Mutations in an antibody Fv modelled against a Streptomyces Rieske subunit

The target is the Rieske iron-sulfur subunit of the Streptomyces cytochrome bc1 complex.

Target sequence: MVVTQPTAGEFKAFSAVCTHQGCLVNKVADGTIDCPCHGSKYRIADGSVAHGPATRPLPAEEIIVSGESITLA

Starting Fv, numbered sequentially along each chain: VH: EVQLVQSGAEVKKPGASVKVSCKASGFTFTYRFMHWVRQRPGQGLEWIGWINPYDGYTMFDPKFQGKARITVDASISTAYLELSRLRSDDTAVYYCSRSLLDYWGQGTLVTVSS VL: AVVMTQTPLSLPVTLGQPASISCKSSQSLSYGDIPAFLNWFQQRPGQSPKRLIYLVSNRDSGVPDRFSGSGSGTDFTLKISRVEAEDLGVYYCWQDLDDPLTFGQGTKLEIK

This is the structural model for those sequences.
Amino acid sequence: MVVTQPTAGEFKAFSAVCTHQGCLVNKVADGTIDCPCHGSKYRIADGSVAHGPATRPLPAEEIIVSGESITLA
Amino acid sequence: EVQLVQSGAEVKKPGASVKVSCKASGFTFTYRFMHWVRQRPGQGLEWIGWINPYDGYTMFDPKFQGKARITVDASISTAYLELSRLRSDDTAVYYCSRSLLDYWGQGTLVTVSS
Amino acid sequence: AVVMTQTPLSLPVTLGQPASISCKSSQSLSYGDIPAFLNWFQQRPGQSPKRLIYLVSNRDSGVPDRFSGSGSGTDFTLKISRVEAEDLGVYYCWQDLDDPLTFGQGTKLEIK
């Protein structure tokens, strides 16, 4: 699972497995979640594809934010 | 050390089904796709499909749609290939591999003969 | 689906001499500025395939430097600078840009 904060205090979570060929994403920076294997990038707000070769978004995960804690729903 | 260990050879009659297993170790099973590839006697490689063990999503070569089923049991780090309505030209070695095809199982010979 | 065509299908060699294998794809394997999604296997007799080269020219861990890959777009080459006995077997190119993944027919490297 990868956790992002698109806006202050708002957290999102997604599968960390790249939808192109199944590599683990390894970087969250500059508004994207990046896969190192073939260069796919996903938007931190909704997991949509920002840069191919991937064509399907990262699946979203439900999370619970309670104070300083984040847990899976 | 990454290892993919497949189930043993199978002999089947035409019309039967077979289920081949591939047990993974040395990496987190849900972090990589599992692929199935076949090699018919004296021939090259044919990609069958992959599964994402994280969410169960599958992709197949169109010629295996409805013929092949790929599943996983993540609790034992194992992927499965099920082939239905076997024909003699399904005789082949069936390999599993993980995403990027960097590690391969030892292969499972499936022989289909009348 | 992307068709991968290898030449030659059989390559007789003398040990210590160079070998060269061609792979052509039916469409470009490039995406944006990223190197082409073209890779190579080696399959020794009676063994599973082993990945040699990924993304055109990157050798996998443990692959000797006598193996090199090159090419772009639709035309790719695998070279062995000096063939050794352990290099005998079948070599495949394959692409992982698009599903379905597709393979060349294979090139059998064998002693003259």

All structures and outcomes here are computed, not measured.

The first candidate has phenylalanine in place of heavy Tyr31, which rests against target Leu24, and tyrosine in place of light Phe37, which lies on target His38 and Pro53. Predicted affinity is lower. These contacts persist, and light Tyr37 adds a hydrogen bond to the His38 backbone, so the contacts do not explain the decline.

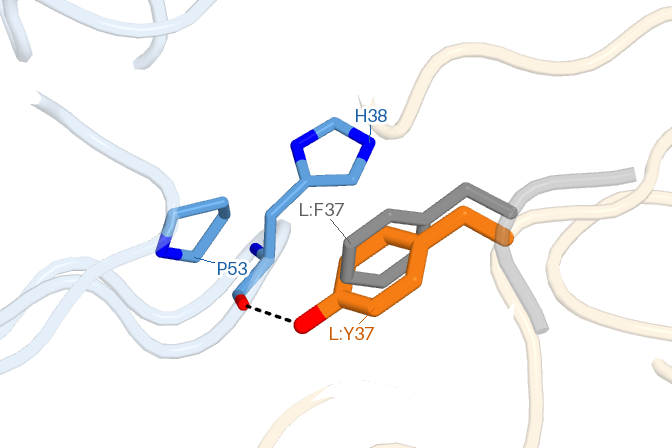
Tyrosine in place of light Phe37 beside target His38 and Pro53, with the old side chain gray, the new one orange and the target blue. Only one of the repeated predictions is pictured each time, with dashes for its possible hydrogen bonds; the description keeps to bonds found in a majority of the models.

The second candidate puts glycine in place of heavy Leu100, which contacts target Cys23, and glutamate in place of light Tyr31, which covers target His51, Gly52 and Pro53 and hydrogen-bonds to the Gly52 backbone. It is far less likely to bind, by the model. No reliable binding arrangement emerges, perhaps because both mutations remove nonpolar surface.

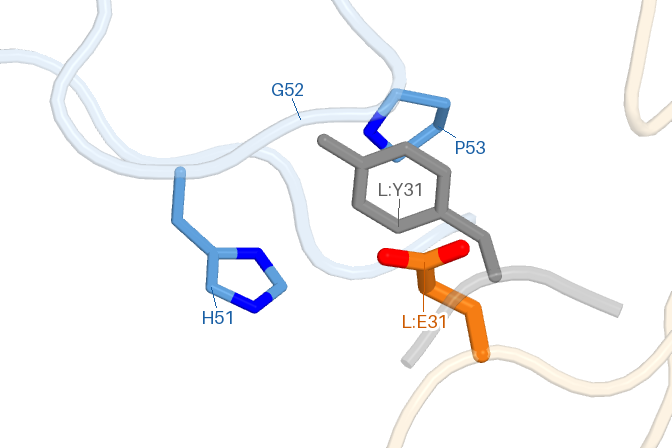
Glutamate in place of light Tyr31, with target His51, Gly52 and Pro53.

Next come asparagine in place of heavy Arg32, which only grazes target Gly22, and valine in place of light Leu38, which makes no consistent target contact. Computed binding is essentially unchanged. Both new residues remain equally peripheral, and the starting design stays the running best.

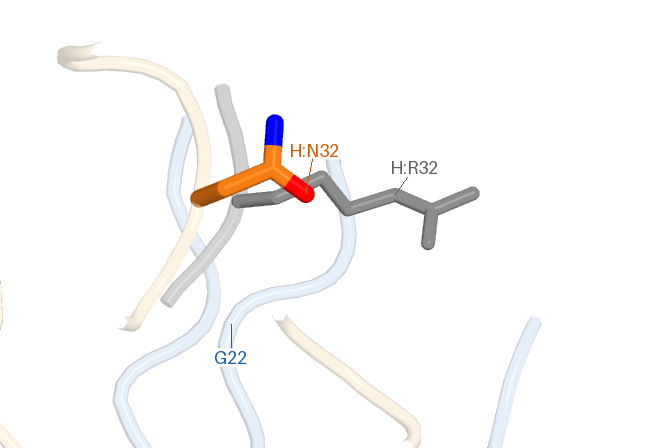
Asparagine in place of heavy Arg32, near target Gly22.

Heavy Phe33 lies across target Val17, Thr19, Gln21 and Gly22, while light Asp99 hydrogen-bonds to Gln21. With isoleucine in place of Phe33 and proline in place of Asp99, predicted affinity is much lower. The model cannot place the Fv with confidence. Isoleucine lacks the broad aromatic face and proline cannot supply the side-chain hydrogen bond, so either may be responsible.

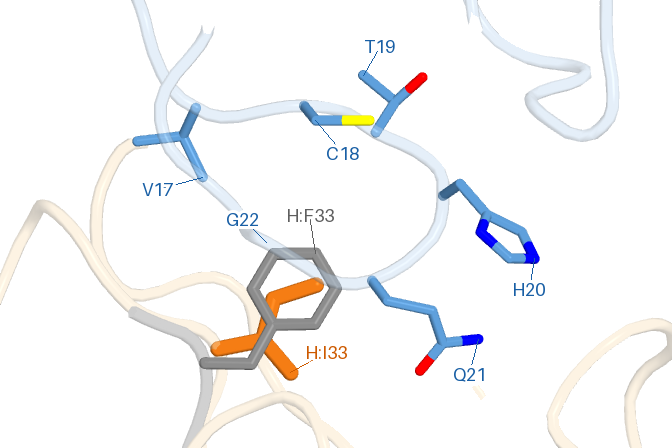
Isoleucine in place of heavy Phe33, with target Val17 through Gly22.

The fifth candidate has glutamate in place of heavy Trp50, which brushes target His20, Gln21 and Arg56, and glutamine in place of heavy Tyr57, which rests on Arg56. The pair is predicted to impair binding. Light Ile34 gains contact with target His38, but both new residues only skim Arg56. Aromatic rings pair well with arginine, and their loss probably matters.

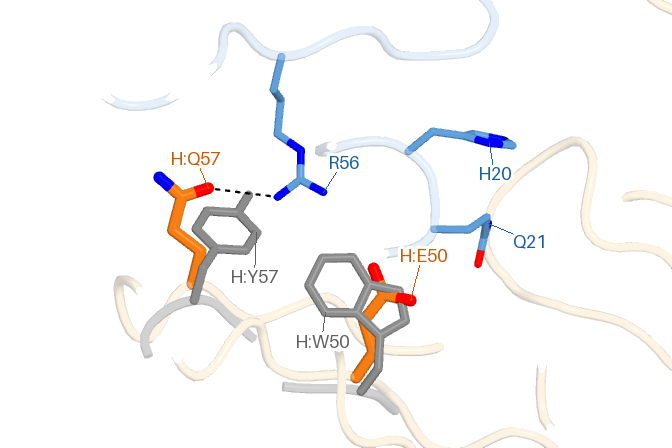
Glutamate in place of heavy Trp50 and glutamine in place of heavy Tyr57, with target His20, Gln21 and Arg56.

Another candidate combines valine in place of heavy Leu100, on target Cys23, with glutamine in place of light Phe37, on target His38 and Pro53. Computed binding goes down. Valine still reaches Cys23, while glutamine hydrogen-bonds to His38 but leaves Pro53. Light Ile34 and Leu97 gain contacts, and light Tyr31 loses its bond to target Gly52. The new polar interaction may be a poor exchange for the ring.

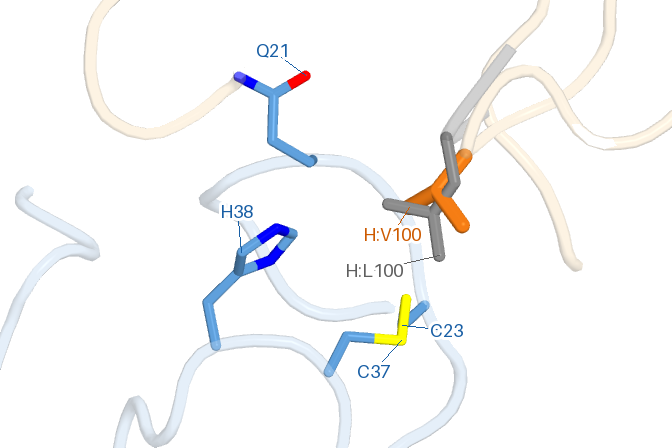
Valine in place of heavy Leu100, with target Gln21, Cys23, Cys37 and His38.

The seventh candidate has arginine in place of heavy Tyr57, which meets target Arg56, and glutamate in place of light Phe37, which meets target His38 and Pro53. It is less likely to bind, by the model. Heavy Arg57 brings positive charge close to Arg56, a plausible source of repulsion, and glutamate retains only His38. Light Ile34 gains contact with His38, but light Asp96 no longer packs there, and heavy Phe33 leaves target Thr19.

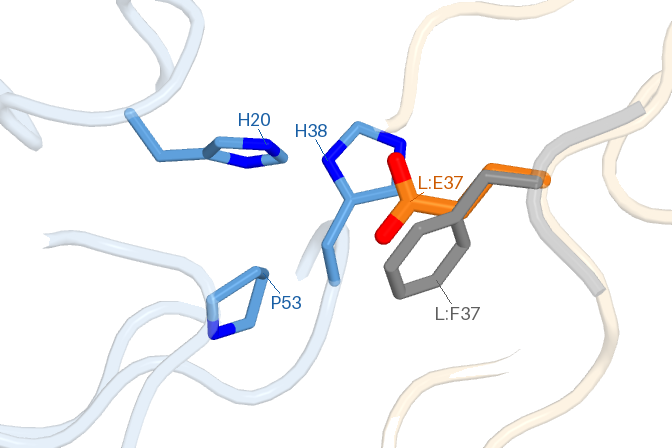
Glutamate in place of light Phe37, with target His20, His38 and Pro53.

Light Asp96 lies against target Gln21 and His38, hydrogen-bonding to His38 and, through its backbone, to target His20. Tyrosine in place of Asp96, together with phenylalanine in place of heavy Tyr57 on target Arg56, is predicted to impair binding severely. No dependable complex is obtained. Crowding by tyrosine at a close polar contact is the likelier cause, although neither mutation is tested alone.

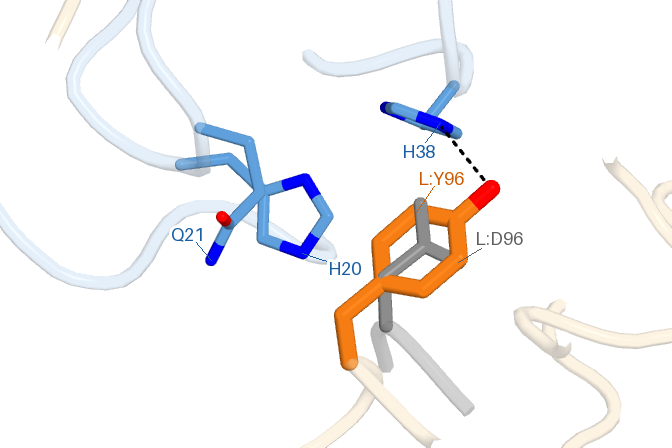
Tyrosine in place of light Asp96, with target His20, Gln21 and His38.

The ninth candidate has leucine in place of heavy Arg32, at the edge of target Gly22, and valine in place of light Leu38, which has no regular target partner. Predicted affinity is higher, and both mutations enter the running best. Neither gains a contact, but heavy Ser99 adds a hydrogen bond to the target Gln21 backbone. Since the same valine with heavy Asn32 makes little difference, leucine appears to matter, perhaps by adjusting the neighbouring loops.

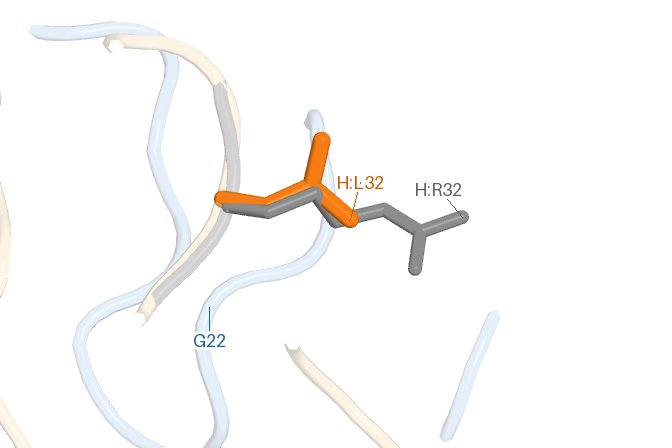
Leucine in place of heavy Arg32, near target Gly22.

In this running best, light Tyr31 contacts target Gly52 and Pro53 and hydrogen-bonds to the Gly52 backbone, while light Ile34 touches target His38. With methionine in place of each, computed binding goes up, and both are carried forward. Met31 keeps the packing without the hydrogen bond, and Met34 extends from His38 to target Gly39. Flexible nonpolar chains may fit well over these glycines, whose backbone is unshielded by side chains.

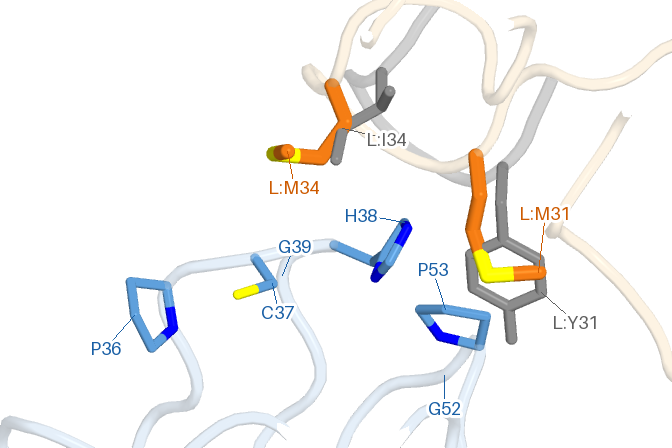
Methionine in place of light Tyr31 and Ile34, with target Pro36 through Gly39, Gly52 and Pro53.

The next candidate has methionine in place of heavy Phe33, which spans target Val17, Thr19, Gln21 and Gly22, and in place of light Leu101, which scarcely reaches Gln21. Computed binding drops steeply. Light Met101 and heavy Leu100 now press on Gln21, but heavy Met33 misses Val17. Hydrogen bonds from heavy Ser99 to Gly22 and from light Asp99 to Gln21 disappear, suggesting that the altered packing disturbs the polar contacts.

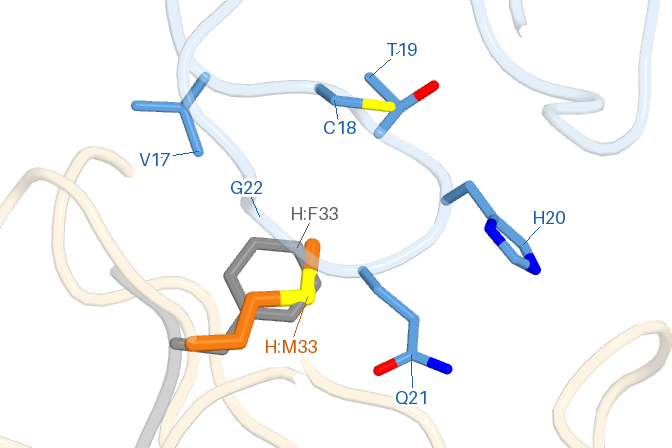
Methionine in place of heavy Phe33, with target Val17 through Gly22.

The twelfth candidate puts glutamate in place of heavy Tyr31, on target Leu24, and arginine in place of heavy Tyr54, which contacts target Ser15 and Glu61 and hydrogen-bonds to the latter. It is more likely to bind, by the model, and becomes the running best. Glu31 maintains the Leu24 contact, while Arg54 gives up Ser15 and forms a salt bridge with Glu61. This charge pairing is a plausible source of the gain.

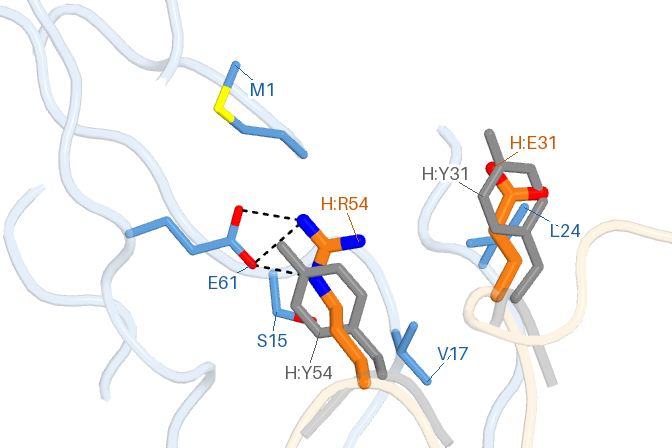
Arginine in place of heavy Tyr54 and glutamate in place of heavy Tyr31, with target Met1, Ser15, Val17, Leu24 and Glu61.

Then come tyrosine in place of heavy Arg54, the partner of target Glu61, and asparagine in place of heavy Asp55, which grazes target Pro59. Predicted affinity is lower. Tyrosine recovers its earlier contacts, Asn55 stays marginal, and heavy Ser99 stops packing against target Gly22. The result is consistent with a preference for the salt bridge.

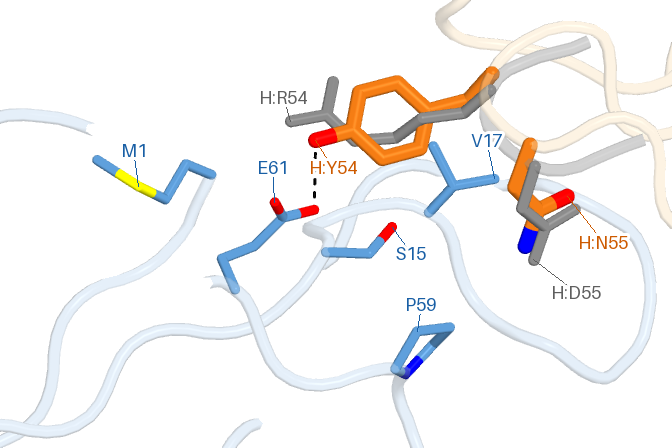
Tyrosine in place of heavy Arg54 and asparagine in place of heavy Asp55, with target Met1, Ser15, Val17, Pro59 and Glu61.

Another candidate pairs tyrosine in place of heavy Arg54, again at target Glu61, with aspartate in place of heavy Leu100, which now lies on target Cys23 and Cys37. This is predicted to impair binding greatly. Tyrosine again trades the salt bridge for a hydrogen bond, and aspartate only brushes the cysteines and their neighbours. The steeper fall than in the preceding candidate suggests that this patch tolerates a carboxylate poorly.

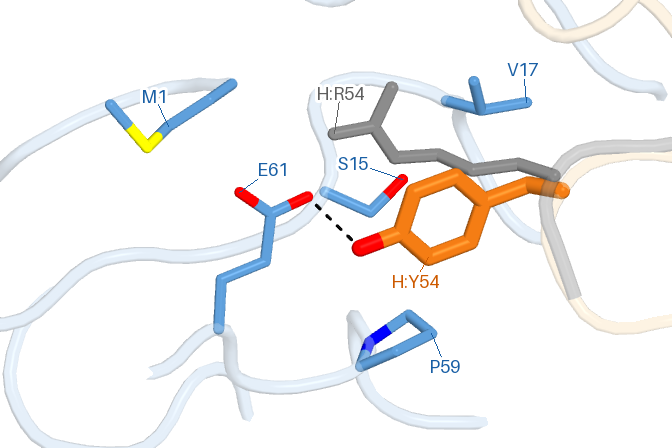
Tyrosine in place of heavy Arg54, with target Met1, Ser15, Val17, Pro59 and Glu61.

The fifteenth candidate has arginine in place of heavy Tyr57, on target Arg56, and glycine in place of light Met34, on target His38 and Gly39. Computed binding goes down. Arginine again sits near a like charge, and glycine makes no lasting contact, so both repulsion and lost packing may contribute.

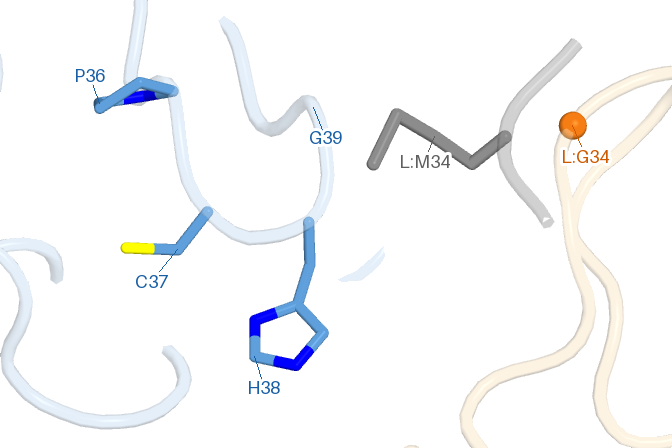
Glycine in place of light Met34, with target Pro36 through Gly39.

The best design overall is the twelfth candidate, carrying heavy Glu31, Leu32 and Arg54 and light Met31, Met34 and Val38. Its interface is modelled with confidence, and its predicted affinity is much higher than that of the starting design.

Final Fv: VH: EVQLVQSGAEVKKPGASVKVSCKASGFTFTELFMHWVRQRPGQGLEWIGWINPRDGYTMFDPKFQGKARITVDASISTAYLELSRLRSDDTAVYYCSRSLLDYWGQGTLVTVSS VL: AVVMTQTPLSLPVTLGQPASISCKSSQSLSMGDMPAFVNWFQQRPGQSPKRLIYLVSNRDSGVPDRFSGSGSGTDFTLKISRVEAEDLGVYYCWQDLDDPLTFGQGTKLEIK

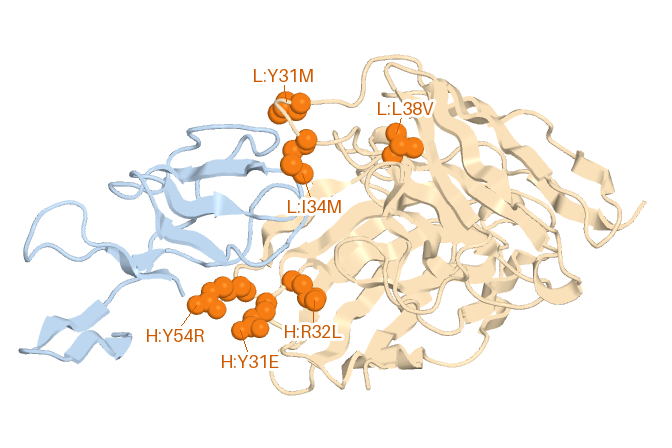
The final complex, with the target pale blue, the Fv pale orange and side chains that differ from the start as orange spheres.

Allowing for the pairing of mutations, the predictions favor a polar core at target His20, Gln21, Gly22 and His38, held by heavy Ser99, light Asp96 and Asp99, and the light Leu97 backbone. Around it they favor aromatic rings at heavy 33, over target Val17 to Gly22, at heavy 57, against target Arg56, and at light 37, against target His38 and Pro53. They also favor leucine at heavy 100 on the target cysteines and at heavy 32 behind the interface, methionines at light 31 and 34 over the target glycines, and arginine at heavy 54 opposite target Glu61. They disfavor positive charge facing Arg56, glycine or aspartate at heavy 100, bulk at light 96, and polar replacements for light Phe37, even those that add a hydrogen bond.